The target is a conjugal transfer protein from Enterobacter agglomerans: MKLSATAVALLCLTASYAAPSYAKDPCATVMCMYGKVTGNSGGDDCKGPEKDFFDIVKKKKGKFQASKTSDARKTFLVECKGADPSSIAEIISKFGRSS

The starting binder is a nanobody, numbered sequentially rather than by an antibody scheme: QVQLVETGGGLVQAGGSLRLSCAASGRTSDIHSVAWFRQAPGTEREFVALIAFDDLTFYADSVKGRFVISRDNDKNMAYLQMNSLKSEDTAIYYCGAATKLFLKNPFSEEAYDYWGQGTQVTVSS

Here is the predicted structure of the unmutated complex.
Amino acid sequence: MKLSATAVALLCLTASYAAPSYAKDPCATVMCMYGKVTGNSGGDDCKGPEKDFFDIVKKKKGKFQASKTSDARKTFLVECKGADPSSIAEIISKFGRSS
Amino acid sequence: QVQLVETGGGLVQAGGSLRLSCAASGRTSDIHSVAWFRQAPGTEREFVALIAFDDLTFYADSVKGRFVISRDNDKNMAYLQMNSLKSEDTAIYYCGAATKLFLKNPFSEEAYDYWGQGTQVTVSS
């Protein structure tokens, strides 16, 4: 696409102007955690998104609450309004109750 | 050195269906994700759907439940099945391909390294 070559340079500049909002943080976590489900390491790029997931912990009187933790983690992932719900369910099934 | 070619566009009545295809050639083993974007006259190019590694999928809210993205890696093809089409779906549809396994901003054009020429979809009421 001839427009794409010139537009790629122009699109890079316009893409710099497009500051995506908060939706990308939950979506980055969905992508990185799905990679953990399927055995694909995201390396350094996924350290933050994975930490965002595992730092969601619910406790009652100091005791880890696995079901409440899982629910809270799911609530965070569903903020990614594009993501496939079955993939979110796989993430929660494997990692939602982990401490 | 990846080339993408969209096909399957055309004129369709509202409520109808179309299936878009994105054929990849060249160094296709470097491609991890394929997305569809669209652009109507006077608007910015907007995200439609993404299929990433291990068939993880994402959809824009405006098409969720109506459009289905899929791919056949053996044939280097990606597809967008568009059902229940509305006049608001009228646009040029572009396929884009990304070589990074994990995309930071998957809903942004800048995440994609290669683009096709686009195919026109026109939905008449």
């Amino acid at each position: 696409m001839k427009l794409s070559a010139t537009a790629v340079a122009l699109l890079c500049l316009t893409a710099s102007y497009a500051a995506p909002s908060y939706a990308k943080d939950p979506c980055a976590t969905v992508m990185c955690m799905y990679g953990k489900v399927t055995g694909n390491s995201g390396g350094d790029d996924c350290k933050g998104p994975e930490k965002d997931f595992f730092d969601i912990v619910k406790k009652k009187k100091g005791k880890f609450q696995a079901s409440k933790t899982s629910d809270a983690r799911k609530t965070f992932l569903v903020e990614c309004k594009g993501a496939d719900p079955s993939s979110i369910a796989e993430i929660i099934s494997k990692f939602g109750r982990s401490s | 050195q990846v080339q993408l070619v969209e096909t399957g566009g055309g004129l369709v009545q509202a409520g109808g269906s179309l299936r878009l295809s994105c054929a990849a050639s060249g160094r296709t083993s470097d491609i991890h994700s394929v997305a569809w974007f669209r652009q109507a006259p006077g608007t910015e190019r907007e995200f439609v759907a993404l299929i990433a590694f291990d068939d993880l999928t994402f959809y824009a809210d405006s098409v969720k439940g109506r459009f289905v993205i899929s791919r056949d890696n053996d044939k280097n093809m990606a597809y967008l099945q568009m059902n229940s089409l509305k006049s608001e779906d009228t646009a040029i549809y572009y396929c884009g391909a990304a070589t990074k396994l994990f995309l930071k901003n998957p809903f942004s054009e800048e995440a994609y390294d290669y683009w096709g020429q686009g195919t026109q979809v026109t939905v008449s009421s």

The site centres on a helical stretch of the target bearing C27, V30, M31, C32 and Y34, flanked by loops around N40 and G82. The binder covers it with hydrophobic side chains from CDR2 and CDR3, while the CDR2 backbone hydrogen-bonds to target G82 and D84. Every structure and every effect on binding here is computed rather than measured. Each round alters the incumbent, the best design so far.

What is your verdict on D54G+L56V+F58V+E110D: a help, a hindrance, or neither?

A large predicted hindrance. In CDR2, D54 hydrogen-bonds to target T38 and N40, L56 rests on target M31 and Y34, and F58 lies between the target's helix and its G82 loop. CDR3's E110 has no lasting contact. Glycine and the smaller valines plausibly strip away useful contacts, but the variant cannot be placed reliably, and no single change can be blamed.

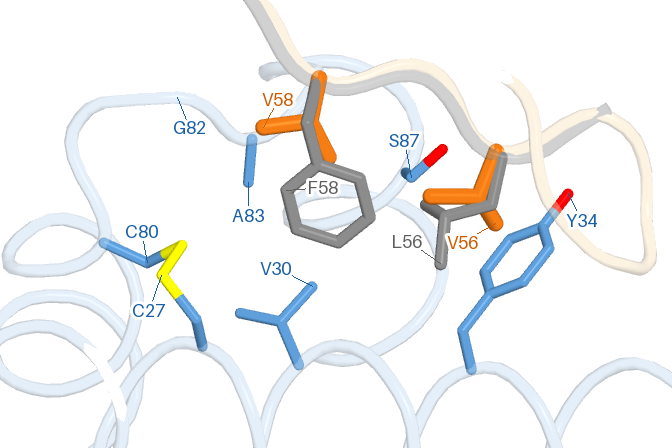
F58V and L56V are overlaid on the earlier pose near target V30, Y34 and C80, with old side chains gray, new ones orange and target residues blue. These views use one predicted model apiece and draw its polar contacts as dashes; the text goes by what most predictions agree on, which may be fewer bonds.

Can I order F58Y without worrying about losing binding?

No, binding is predicted to drop sharply. Binder F58 sits against target V30, M31, C80, G82 and A83, and with tyrosine no dependable arrangement emerges. The only addition is a hydroxyl, which suggests that this largely nonpolar niche lacks the room or the hydrogen-bonding partner for it.

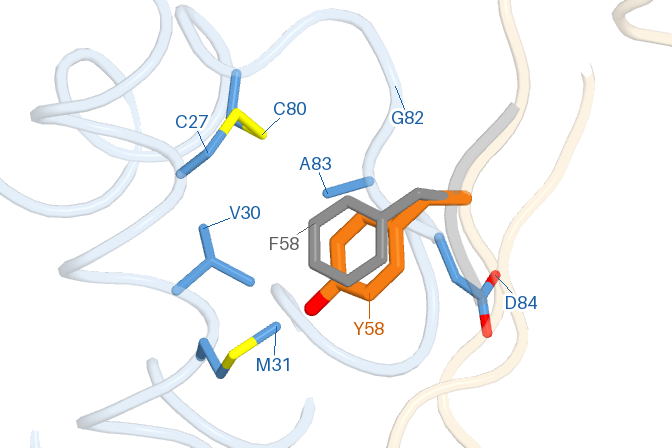
F58Y is overlaid on the earlier pose among target V30, M31, C80 and A83.

If L56E+F107Y goes into the binder, is the complex more or less stable?

Much less stable, by prediction. Binder L56 covers target M31 and Y34, and F107 in CDR3 leans on target C27. The variant's position is uncertain, but both changes bring polar groups to hydrophobic contacts, where shedding their water may be costly.

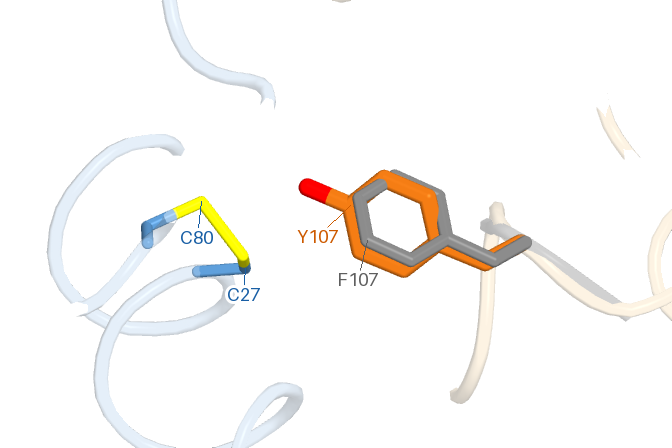
F107Y is overlaid on the earlier pose beside target C27 and C80.

Does the A52L+L103Q+F107W+E109R variant hold onto the target as well as before?

No, its modelled hold is weaker, and it sits differently. In CDR2, L52 presses on target M31, which alanine only grazes. In CDR3, Q103 gives up leucine's contact with target M31 to hydrogen-bond with D84, and W107 trades target C27 for M31, N40, G42 and C46. Binder position 109 stays out of steady contact. Fresh contacts in a shifted pose need not add up to a better interface.

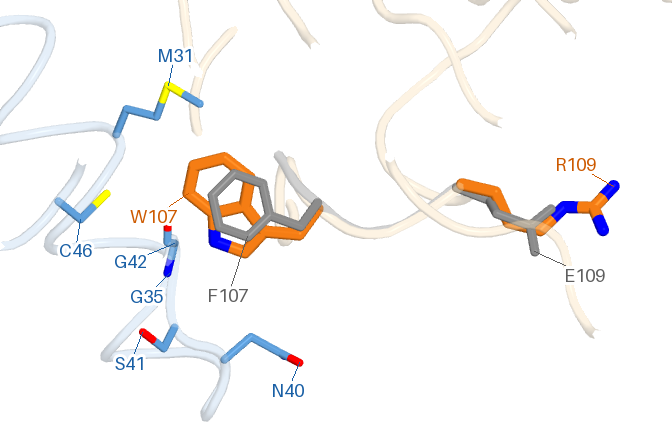
F107W and E109R appear with target M31, N40 and C46, the old binder laid onto the new pose.

Should I expect F53V+D54L+F102I+E110F to boost binding?

No, expect a steep decline. Binder F53 covers target M31, Y34 and G35, while F102 in CDR3 spans the target from M31 and C32 to the N40 loop and C46. Both rings give way to smaller branched side chains, and leucine cannot make binder D54's side-chain hydrogen bonds. Binder E110 has no steady contact to lose. With no trustworthy structure for the variant, the cause stays open.

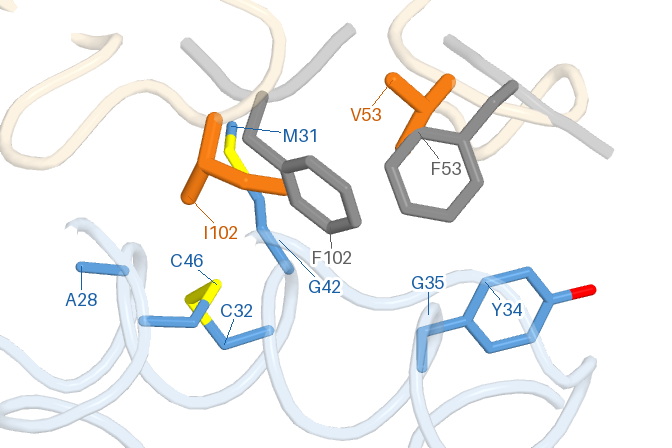
F102I and F53V are shown near target M31, C32, Y34 and C46.

How does D54E+L56H+T57E+S108H affect complex formation?

It is predicted to be disfavoured, and the binder shifts. Its E54 loses aspartate's bonds to target T38 and N40, and its E57 loses the backbone bond to target D84, merely brushing D45. Binder H56 leaves target Y34, lies on A28 and M31, and hydrogen-bonds to D25, while binder H108 newly meets target N40. These gains apparently fail to replace the original CDR2 anchoring.

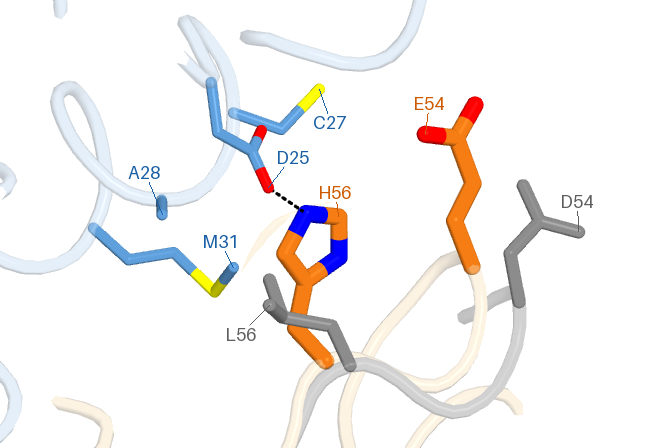
L56H and D54E appear with target D25, A28 and M31, the old binder laid onto the new pose.

Is F102V+N105G a help, a hindrance, or neither?

A large predicted help, and this variant replaces the starting design as the incumbent. Binder V102 keeps phenylalanine's contact with target C32 but otherwise settles against A28 and D45. Nearby in CDR3, G105 grazes target D25, where asparagine has no steady contact. A compact side chain and a flexible glycine may let the loop seat better, though their contributions cannot be separated.

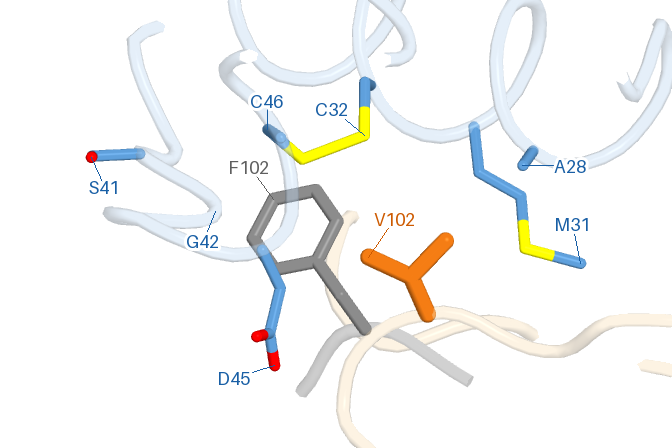
F102V is shown among target A28, M31, C32 and D45.

Is L50I+L56Y+Y59L+P106L safe to order without losing binding?

No, predicted binding falls a long way. In CDR2, L50 skims target M31, L56 fits against target V30, M31 and Y34, and Y59 pairs its backbone with target G82. CDR3's P106 rests on target C27 and M31. Tyrosine might crowd the helix, or losing proline might loosen the loop, but no reliable complex is available to decide.

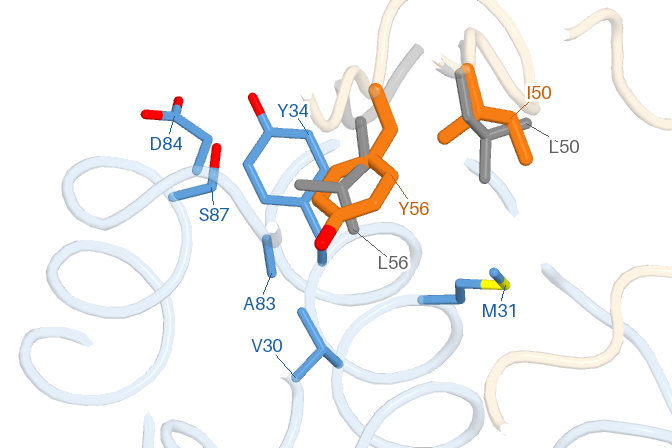
L56Y and L50I are overlaid on the earlier pose near target V30, M31 and Y34.

Would D54N make the complex more or less stable?

Far less stable, as modelled. In the incumbent, D54 lies against target Y34, G35 and N40 and hydrogen-bonds to the G35 backbone. The neutral amide bonds to the backbone of target M31 instead. Binder T57 loses its backbone bond to target D84, and binder F53 leaves target N40. Binder K64 and L101 gain contacts with target K81 and D45 respectively, yet with these neighbours asparagine seems to pull CDR2 out of alignment.

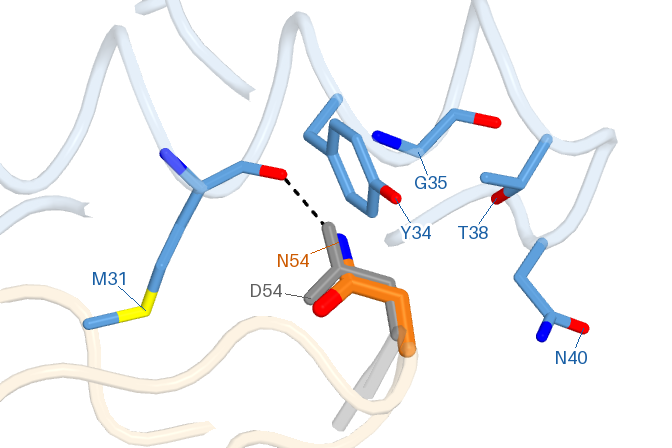
D54N is shown beside target M31, G35 and N40.

Does the D55F variant still grip the target as well?

No, its predicted grip is far weaker, with no settled placement. Binder D55, in CDR2, only brushes target Y34, so its contacts do not explain the loss. Aspartate may support the shape of the turn, or the ring may simply not fit.

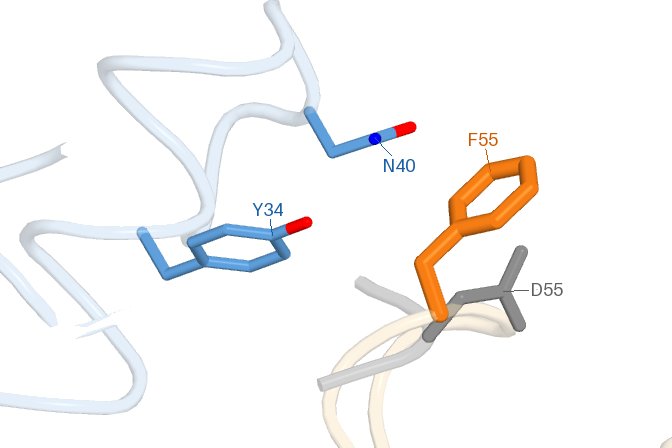
D55F is overlaid on the earlier pose near target Y34 and N40.

Is a boost likely from F53P+D54G+V102F+Y112F?

No, a large decline is predicted. The changes remove binder F53's ring from target M31, N40 and G42, take away binder D54's side-chain bond to target G35, and return bulk to the spot by target A28 and C32. CDR3's Y112 has no regular contact. The variant finds no convincing pose, and a joint failure does not condemn each change.

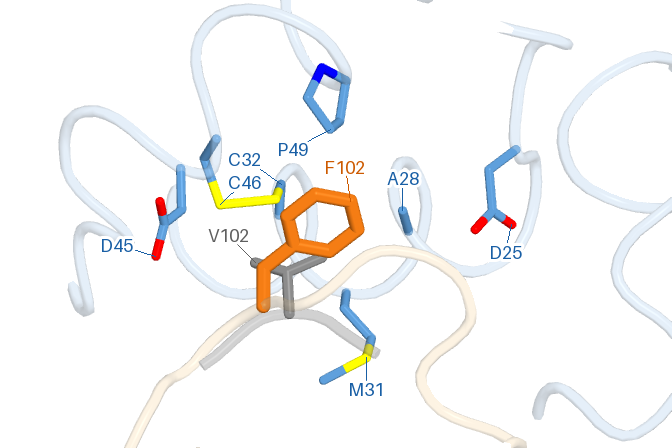
V102F is shown among target A28, C32, D45 and C46.

What is the outlook for complex formation with D54Q+F58L+Y59L+L103H?

It is predicted to be strongly disfavoured. Glutamine lengthens the side chain beside target G35, L58 removes the ring between target M31 and C80, and histidine replaces a leucine on target M31 with something more polar. Binder Y59 bonds to target G82 through its backbone, which leucine could in principle preserve. Poorer cover of the methionine is a plausible cause, but the new contacts are unresolved.

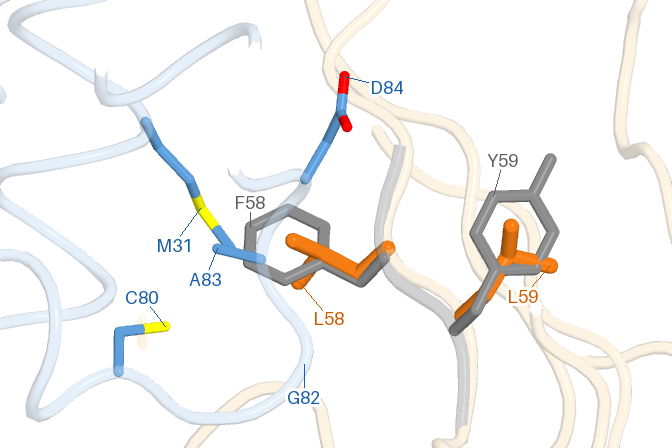
F58L and Y59L are overlaid on the earlier pose near target M31, C80 and G82.

Could you give me your verdict on H32K?

Neither help nor hindrance: predicted binding is about the same, so the incumbent stays. This CDR1 position makes no steady contact as histidine or lysine. Elsewhere, binder K64 comes to rest on target G82, without evident benefit.

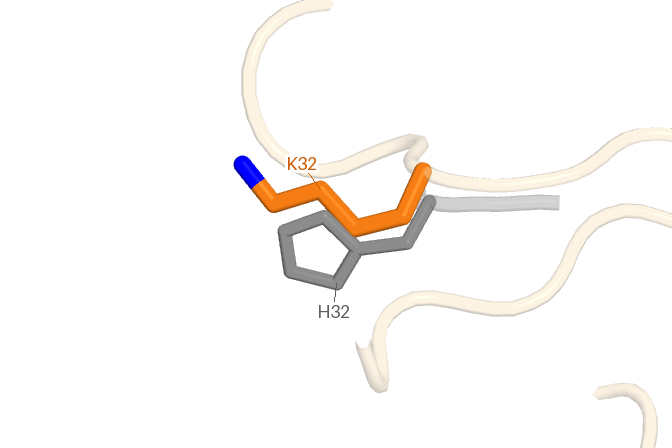
H32K is shown with no target residue close enough to draw.

Can I order F53Y+D54N+L56I+P106S and count on keeping binding?

No, a large drop is expected. Binder Y53 and I56 keep their predecessors' contacts and add target S41 and S87 respectively, while binder S106 loses proline's contact with target C27 and scarcely reaches M31. As with D54N alone, asparagine bonds to the backbone of target M31 and binder T57 lets go of target D84, suggesting the same misalignment.

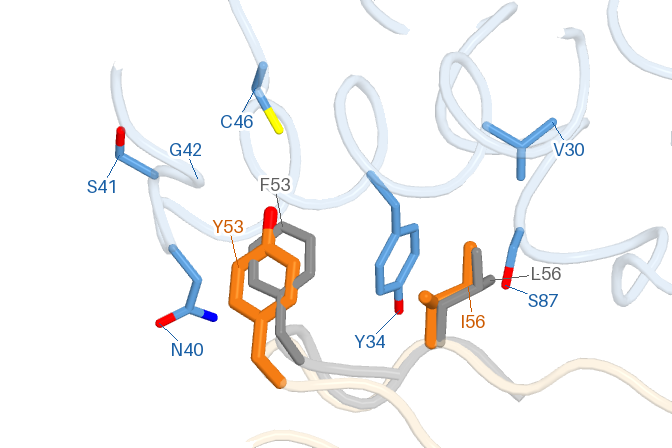
F53Y and L56I are shown near target V30, Y34, S41 and S87.

With Y112F in the binder, is the complex more or less stable?

More stable, by prediction, and the change joins the incumbent. Neither ring steadily touches the target, so the effect is probably indirect. Removing the hydroxyl may let CDR3 resettle: its K104 now meets target D25, and its F107 reaches target M31 as its P106 withdraws.

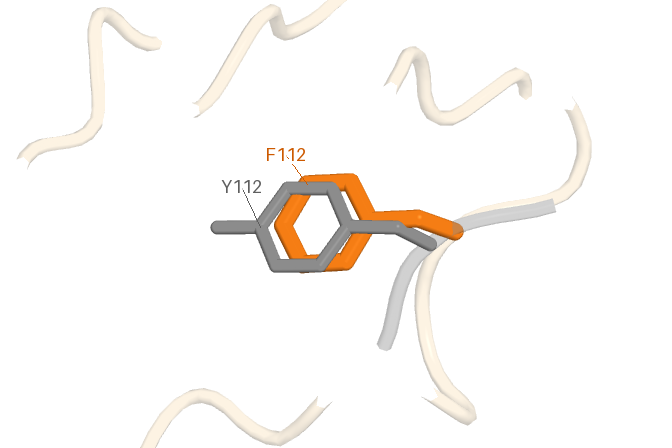
Y112F is shown with no target residue near enough to include.

Does the F53P+D54N+L101W+K104R variant hold on as well as the incumbent?

Yes, it is predicted to hold better, and all these changes carry forward. In CDR3, L101 touches only target G42, whereas W101 spreads over target M31, C32, S41, G42 and C46. Binder R104 turns lysine's simple contact with target D25 into a salt bridge and bonds to the backbone of target A23. Binder P53 only grazes target M31, and binder F107 leaves it.

Binder N54 now hydrogen-bonds to target T38 and N40, and the backbone bond to target D84 survives. Proline may make room for tryptophan and redirect asparagine, which would explain how a change that hurts alone can belong to a winning set. No single change can take the credit.

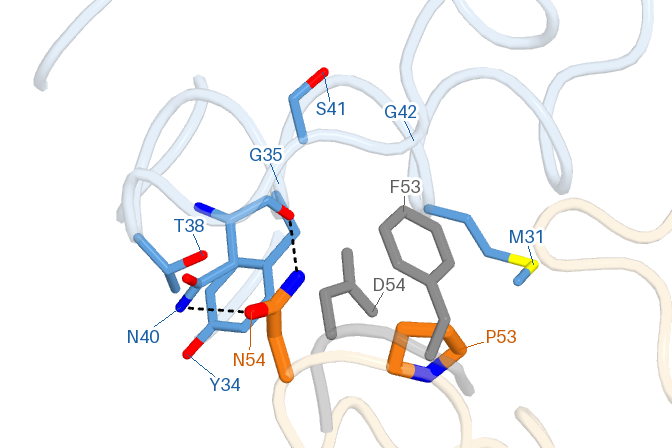
D54N and F53P are shown beside target M31, Y34, T38 and N40.

Should I expect T57I to strengthen binding?

No, expect little difference, and the incumbent keeps threonine. Either residue hydrogen-bonds to target D84 backbone to backbone, which probably explains the tolerance for another branched side chain.

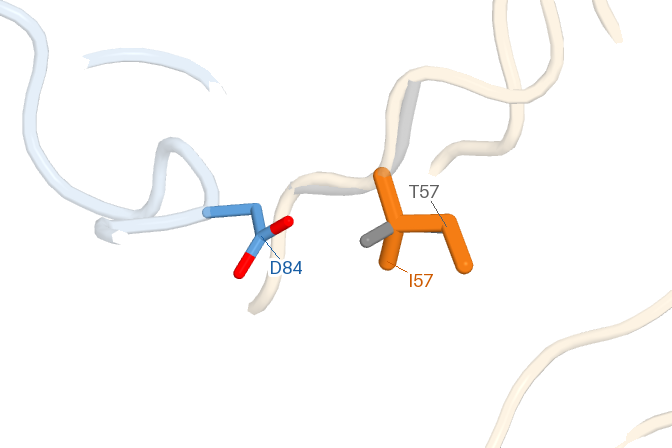
T57I is shown next to target D84.

What does L56W+T57V+F58H+W101N do to complex formation?

It is predicted to disfavour it heavily, leaving no credible pose. Binder W56 adds bulk where leucine fits target V30, M31 and Y34, H58 brings polarity to phenylalanine's niche, and N101 is too small to match tryptophan's reach from target M31 to C46. Any of these could be responsible. Binder V57 seems a less likely cause, since isoleucine is tolerated there.

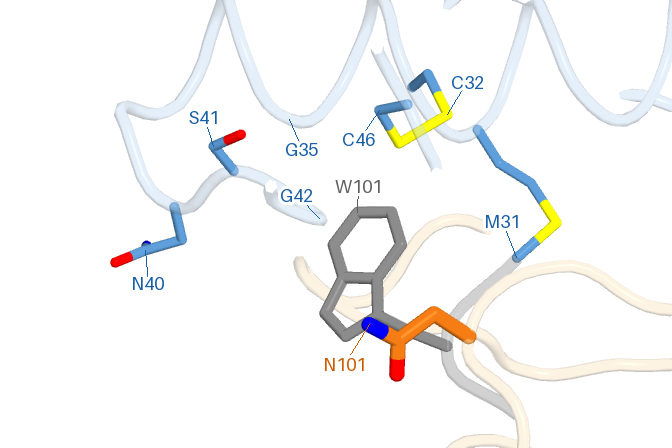
W101N is overlaid on the earlier pose near target M31, C32, G42 and C46.

The best design overall carries F53P+D54N+L101W+F102V+K104R+N105G+Y112F and has a confidently modelled interface, predicted to be far better than the starting one: QVQLVETGGGLVQAGGSLRLSCAASGRTSDIHSVAWFRQAPGTEREFVALIAPNDLTFYADSVKGRFVISRDNDKNMAYLQMNSLKSEDTAIYYCGAATKWVLRGPFSEEAFDYWGQGTQVTVSS

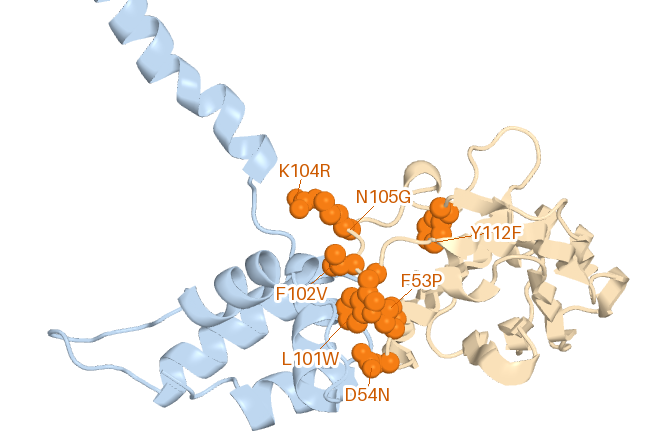
The whole final complex shows the target in pale blue, the binder in pale orange and the side chains that differ from the start as orange spheres.

What does this target want from a binder?

The predictions favour hydrophobic cover around target M31, supplied by binder L56, F58, W101 and L103, with compact V102 against target A28 and C32, and F107 on target C27. Around that core they favour polar anchors: the backbones of binder positions 57 and 59 paired with target D84 and G82, binder R104 and G105 engaging target D25, and binder N54 bonding to target T38 and N40. That asparagine is favoured only in the company of binder P53, W101 and R104. Away from the contacts, phenylalanine is preferred to tyrosine at binder position 112.

On the binder, the predictions argue most directly against tyrosine at 58, phenylalanine at 55 and D54N on its own. Less directly, they warn against polar or bulky replacements for L56, and against combinations that break CDR2's backbone pairing with the target.